# A minibinder against the regulator of nucleoside diphosphate kinase

The starting design is an 84-residue minibinder that lays its first two helices against the regulator of nucleoside diphosphate kinase from Flavobacteriaceae. All structures and binding effects described here are computed, and none has been measured.

Target sequence: MKYDVIIIEKVEYELLKRIVSMAHYYKDSTYRASIEKLRNELDLAKIVSEKKMPKDVVRFNSKVEIATPFSVNKTYQIVTPDQSNIKENKVSILAPMGLALFGYAQGDEVEWEFPTGKNSIKIIGVEQIPKAIKI

Starting design: SEIERIAFIIFEKLMVVGDYELLNYFGKKYGKIKKEEKDDPKGIKKMIKVILEVAKEARKNASPELKKEYDKLIKKAEKLLKEQ

On the binder's first helix, Phe8 and Phe11 meet target Phe114, Met15 makes a backbone hydrogen bond with target Met97, and Val16 rests on target Tyr76. Glu12 forms a salt bridge with target Lys74. On the second helix, Tyr20 and Leu23 cover target Pro96, while Phe26 and Tyr30 lie against target Pro115.

Design 1. Carrying Tyr20Trp, the binder is predicted to bind better than the starting design. Tryptophan keeps the tyrosine's contacts with target Asp28, Tyr31 and Pro96, adds target Thr30 and Leu99, and hydrogen-bonds to the backbone of target Leu94. The larger ring probably covers this patch more fully. This becomes the working design.

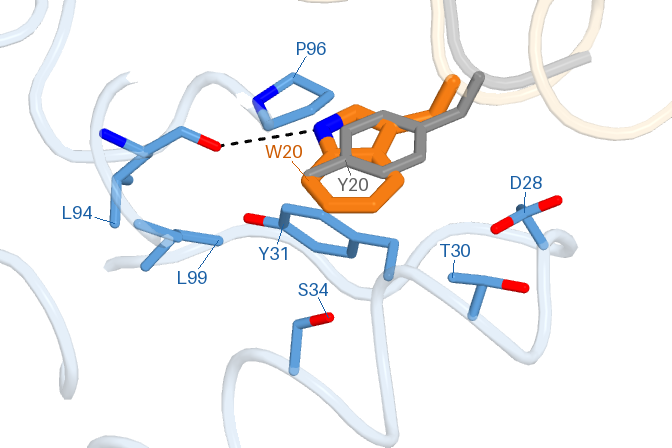
Tyr20Trp, with the old side chain in gray, the new one in orange, and target residues including Tyr31, Leu94 and Pro96 in blue. Each close-up shows one of several predicted models, with close polar atoms joined by dashes; the text follows the consensus of the predictions, so the two can differ.

Design 2. Were the binder to take on Glu4His/Lys34Gln, the predicted result would be an improvement in binding. Both positions still touch target Thr116, and the histidine, early in the first helix, also reaches target Phe70. Binder Gly31 gains a backbone hydrogen bond with target Pro115. Neither mutation can be credited alone, and both are carried forward.

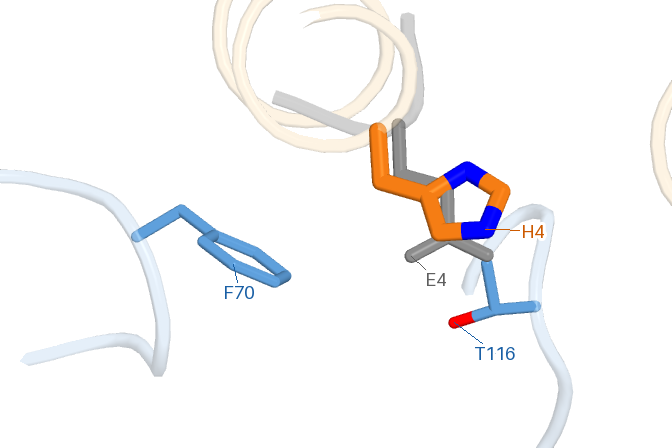
Glu4His beside target Phe70 and Thr116.

Design 3. It seems from the prediction that the Leu23Ile variant binds less strongly than the working design. Either side chain touches target Pro96, but binder Asn24 loses a hydrogen bond to target Asp28. Isoleucine branches close to the backbone and may sit less comfortably in the second helix. Leucine stays.

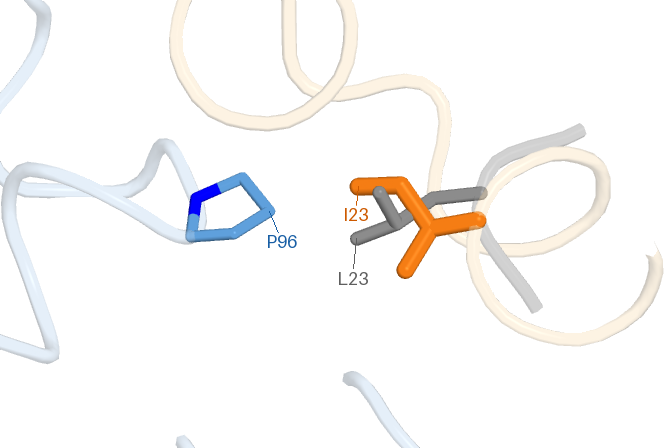
Leu23Ile beside target Pro96.

Design 4. Carrying Phe8Glu/Phe11Ile/Glu21Met/Tyr30Phe, the binder is expected to bind far worse. Glu8 hydrogen-bonds to target Asn119 but places a charge against target Phe70 and Phe114, while Ile11 gives up target Trp112 and Pro115. Phe30 shifts from target Pro115 to Thr116, and Met21 finds no lasting partner. Removing two aromatic rings from the first helix is a likely cause, though it is not isolated.

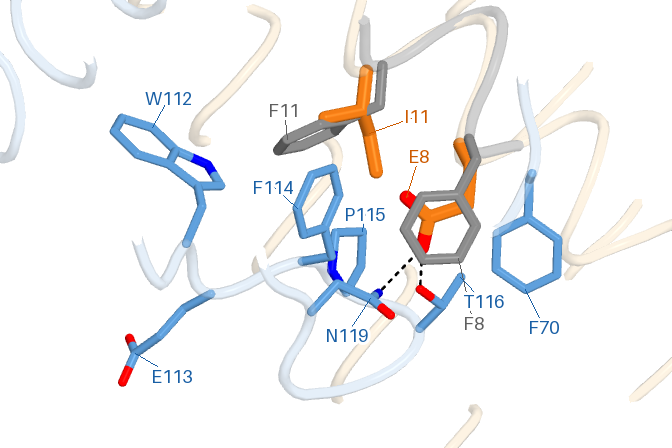
Phe8Glu/Phe11Ile among target Phe70, Trp112, Phe114 and Asn119.

Design 5. Were the binder to take on Val16Ser/Gly18Arg, the computed result would be a large loss of binding. Val16 nestles against target Tyr76, Val91 and Met97, and the loop residue Gly18 grazes target Ala95 and Pro96. The variant cannot be placed reliably, so lost nonpolar contact and crowding by arginine are only possibilities.

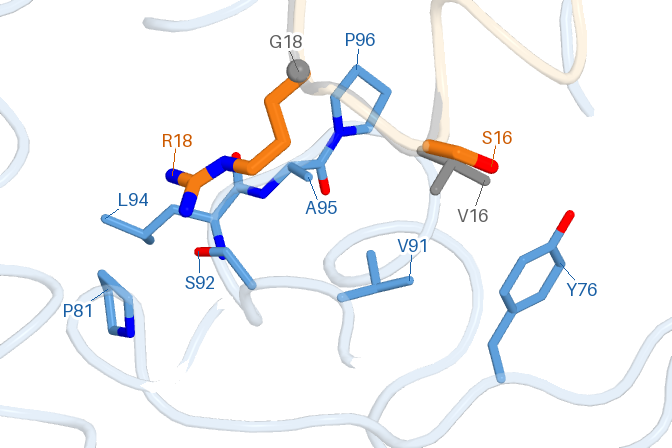
Val16Ser/Gly18Arg laid onto the earlier design's pose, near target Tyr76, Val91 and Pro96.

Design 6. The Phe8Ala/Phe11Ile/Glu21Asp/Leu23Lys variant seems, as modelled, to bind far less strongly. Ala8 offers target Phe70 and Phe114 only a methyl group, and Ile11 keeps target Pro115 but loses Trp112 and Phe114. Asp21 approaches the like charge of target Asp28, while Lys23 brings a charged side chain to target Pro96. Any of these could contribute.

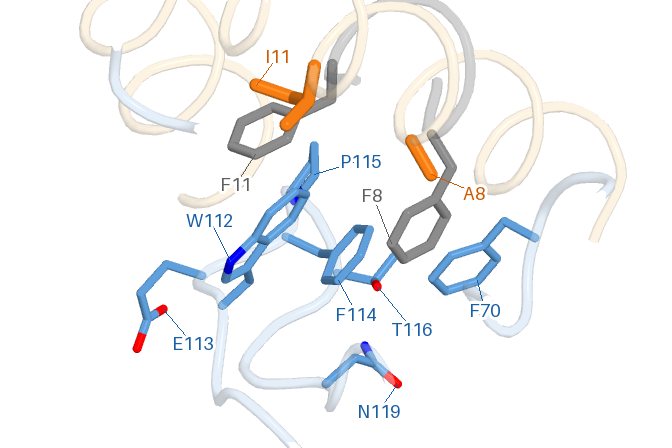
Phe8Ala/Phe11Ile among target Phe70, Trp112, Phe114 and Pro115.

Design 7. Carrying Phe8Trp/Glu12Gln/Val16Ala/Tyr30Trp, the binder is predicted to bind far worse. In the working design, Phe8 meets target Phe70 and Phe114, Glu12 and Val16 engage target Tyr76, and Tyr30 covers target Pro115. No trustworthy arrangement emerges for the variant, so contacts cannot assign the blame.

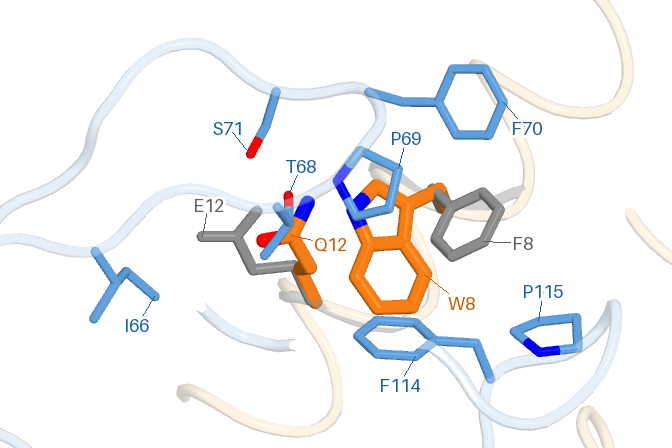
Phe8Trp/Glu12Gln laid onto the earlier design's pose, near target Thr68, Phe70 and Phe114.

Design 8. Were the binder to take on His4Ala/Glu12Leu/Leu23Met/Gly27Gln, binding would be expected to improve. Leu12 trades a hydrogen bond to target Tyr76 for nonpolar contact with target Phe114. Where Gly27 only brushed target Pro115, Gln27 lies along target Glu113 and hydrogen-bonds to its backbone. Ala4 still touches target Phe70, and Met23 target Pro96. Broader packing by both helices may explain the gain, and all four mutations enter the working design.

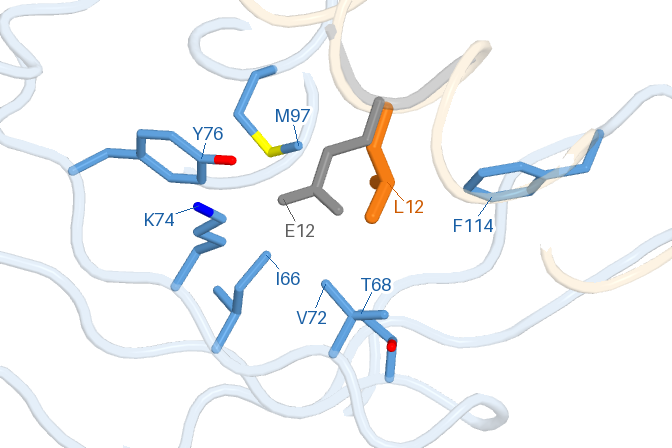
Glu12Leu among target Lys74, Tyr76, Met97 and Phe114.

Design 9. It seems from the calculation that the Met15Phe/Val16Asn variant binds far less strongly than the new working design. Met15 fits among target Pro96, Met97, Trp112 and Phe114, with Val16 against target Tyr76 and Met97. A rigid ring and a polar amide may suit this nonpolar surface poorly, but the variant's position is too uncertain to tell.

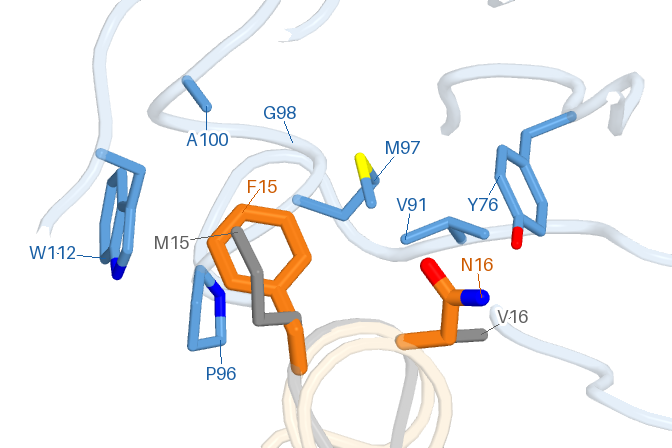
Met15Phe/Val16Asn laid onto the earlier design's pose, near target Tyr76, Met97 and Trp112.

Design 10. Carrying Gln34Val/Glu65Val, the binder is predicted to bind much like the working design. Val34 lets go of target Thr116 and only skims Pro115, while position 65, on the fourth helix, loses a faint contact with target Lys87. Both sites appear peripheral, and neither mutation is kept.

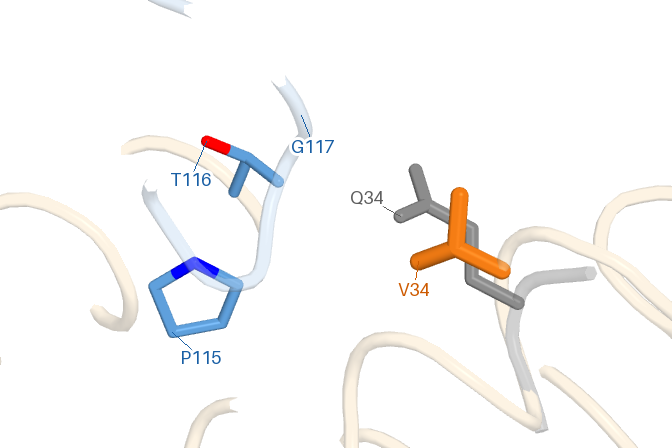
Gln34Val beside target Pro115, Thr116 and Gly117.

Design 11. Were the binder to take on Met23Arg, the modelled result would be a loss of binding. Arginine still touches target Pro96, but binder Arg5 loses its hydrogen bond to the backbone of target Phe70, and binder Ile9 leaves target Val72. A charge beside the nonpolar proline may be unwelcome. Methionine stays.

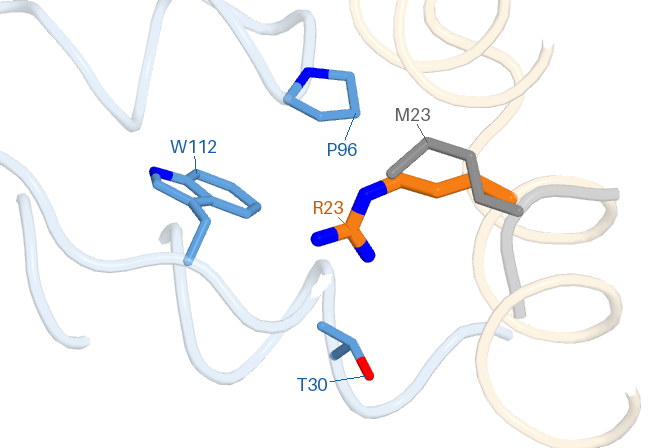
Met23Arg near target Thr30, Pro96 and Trp112.

Design 12. The Leu12Asp/Asn24Arg variant appears, by prediction, to bind far less strongly. Asp12 hydrogen-bonds to target Tyr76 but gives up the leucine's contact with target Phe114, and position 24 switches its hydrogen bond from target Asp28 to Ser29. Stripping water from a carboxylate near nonpolar groups may be costly, although the arginine could share responsibility.

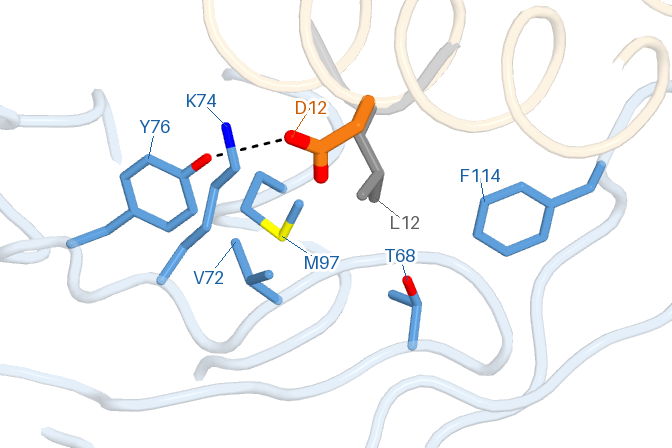
Leu12Asp among target Lys74, Tyr76 and Phe114.

Design 13. Carrying Val16Thr/Trp20Lys/Gln27Gly/Val54Leu, the binder is computed to bind far worse. Lys20 touches target Asp28 and Tyr31, abandoning the tryptophan's contacts with target Thr30, Pro96, Leu99 and Trp112. Gly27 forfeits target Glu113. Thr16 retains the valine's partners and Leu54 stays off the interface, so suspicion falls mainly on binder positions 20 and 27.

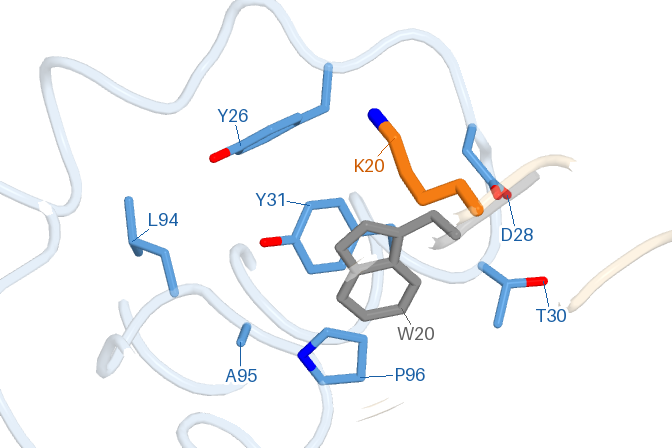
Trp20Lys near target Asp28, Thr30, Tyr31 and Pro96.

Design 14. Were the binder to take on Met23Tyr, predicted binding would be about the same. Tyrosine keeps target Pro96 and adds a hydrogen bond to target Trp112, while the first helix loses some contacts with target Phe70 and Val72. The gains and losses may cancel, and the working design is unchanged.

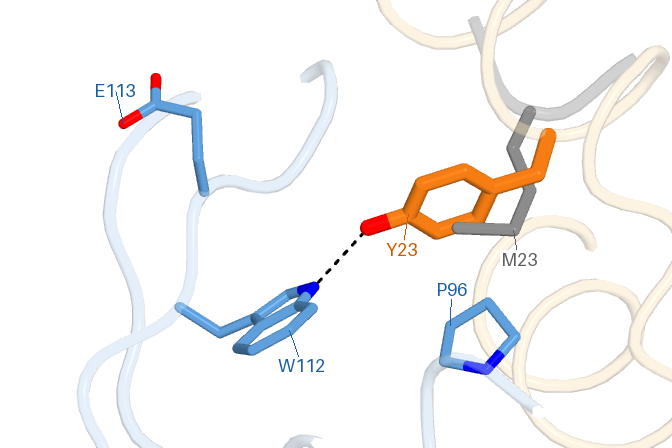
Met23Tyr beside target Pro96, Trp112 and Glu113.

Design 15. It seems from the model that the Leu12Trp/Gln27Ile variant binds less strongly. Trp12 reaches beyond target Phe114 to Ile66, Thr68, Met97 and Ile121, and hydrogen-bonds to target Tyr76. Yet binder Ala4, Ile9 and Val16 lose contacts, and Ile27 cannot keep the hydrogen bond to target Glu113. The bulky ring may make its contacts at its neighbors' expense.

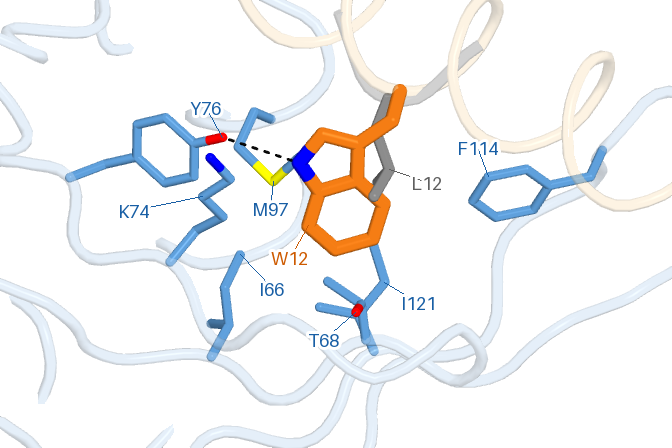
Leu12Trp among target Ile66, Tyr76, Met97, Phe114 and Ile121.

Design 16. Carrying Met15Val/Asn24Lys, the binder is expected to bind far worse. Val15 preserves the backbone hydrogen bond with target Met97 but falls short of target Phe114. Lys24 loses the hydrogen bond to target Asp28 and scarcely reaches Thr30. Both the shallower packing and the missing polar contact may matter.

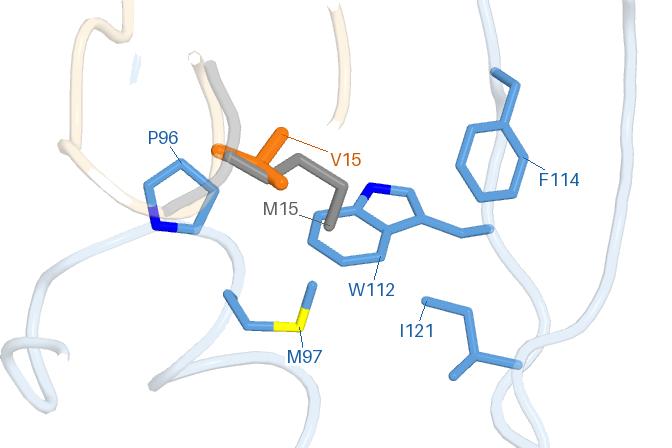
Met15Val among target Pro96, Met97, Trp112 and Phe114.

Design 17. Were the binder to take on Gln27Lys, the prediction would be essentially no change in binding. Lysine drops the hydrogen bond to the backbone of target Glu113 but stretches along target Glu113, Phe114 and Pro115. Packing by a long side chain can apparently stand in for that bond. Glutamine is retained.

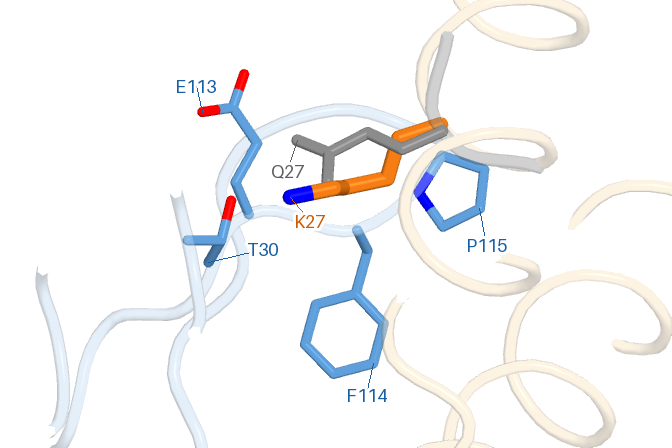
Gln27Lys beside target Glu113, Phe114 and Pro115.

Design 18. The Ala4Met/Ala7Arg/Met15Phe/Met23Phe variant seems, as computed, to bind far less strongly. The original alanines sit by target Phe70 and Thr116, and both methionines touch target Pro96. Every replacement adds bulk, so crowding is plausible, but there is no dependable model of the complex to confirm it.

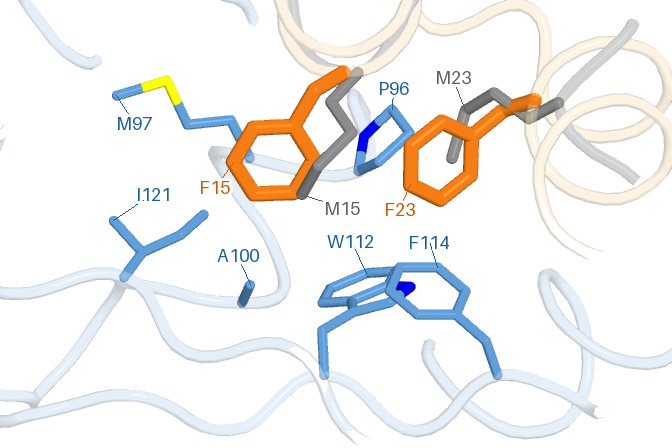
Met15Phe/Met23Phe near target Pro96, Met97, Trp112 and Phe114.

Design 19. Carrying Phe8Arg/Leu12Glu/Trp20Lys/Gln27Gly, the binder is predicted to bind far worse. Charges replace the hydrophobic groups that cover target Phe70, Phe114 and Pro96, and glycine removes the side chain facing target Glu113. The variant settles into no convincing position, so the individual effects are unknown.

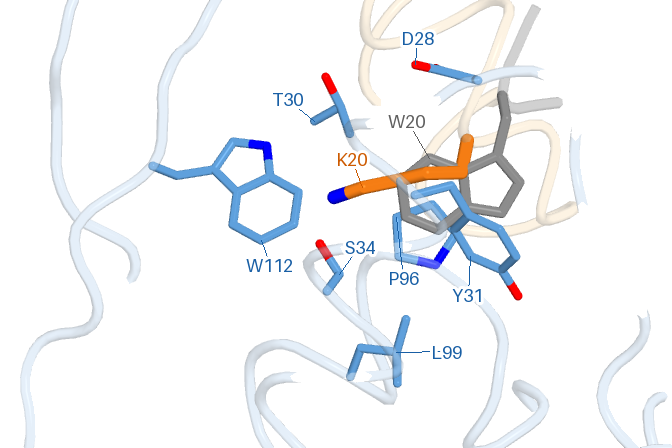
Trp20Lys among target Tyr31, Pro96, Leu99 and Trp112.

The best design overall is design 8, which differs from the start by Glu4Ala/Glu12Leu/Tyr20Trp/Leu23Met/Gly27Gln/Lys34Gln. It is predicted to bind far better than the starting design, and its interface is modelled with confidence.

Final design: SEIARIAFIIFLKLMVVGDWELMNYFQKKYGKIQKEEKDDPKGIKKMIKVILEVAKEARKNASPELKKEYDKLIKKAEKLLKEQ

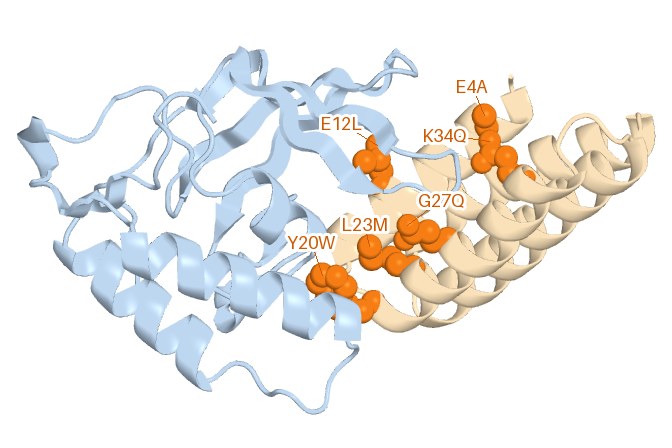
The whole final complex, with the target in pale blue, the binder in pale orange, and side chains that differ from the start as orange spheres.

The predictions favor a largely nonpolar binder face spanning target Phe70, Pro96, Met97, Trp112, Phe114 and Pro115. On the binder's first helix, this means phenylalanines at 8 and 11, leucine at 12, a flexible methionine at 15 and valine at 16, although the evidence for each comes from combined mutations. On the second helix, tryptophan at 20 is the one gain traced to a single mutation. Position 23 accepts methionine or tyrosine, position 27 accepts a long glutamine or lysine beside target Glu113, and position 34 appears tolerant.

The predictions disfavor isoleucine or arginine at binder position 23. They also go against designs that put charges at 8, 12 or 20, shrink the rings at 8 and 11, replace Met15 with a rigid or short side chain, make position 16 polar, or exchange Asn24 for a long basic residue. They favor a new hydrogen bond or a larger ring mainly where the surrounding nonpolar packing is preserved.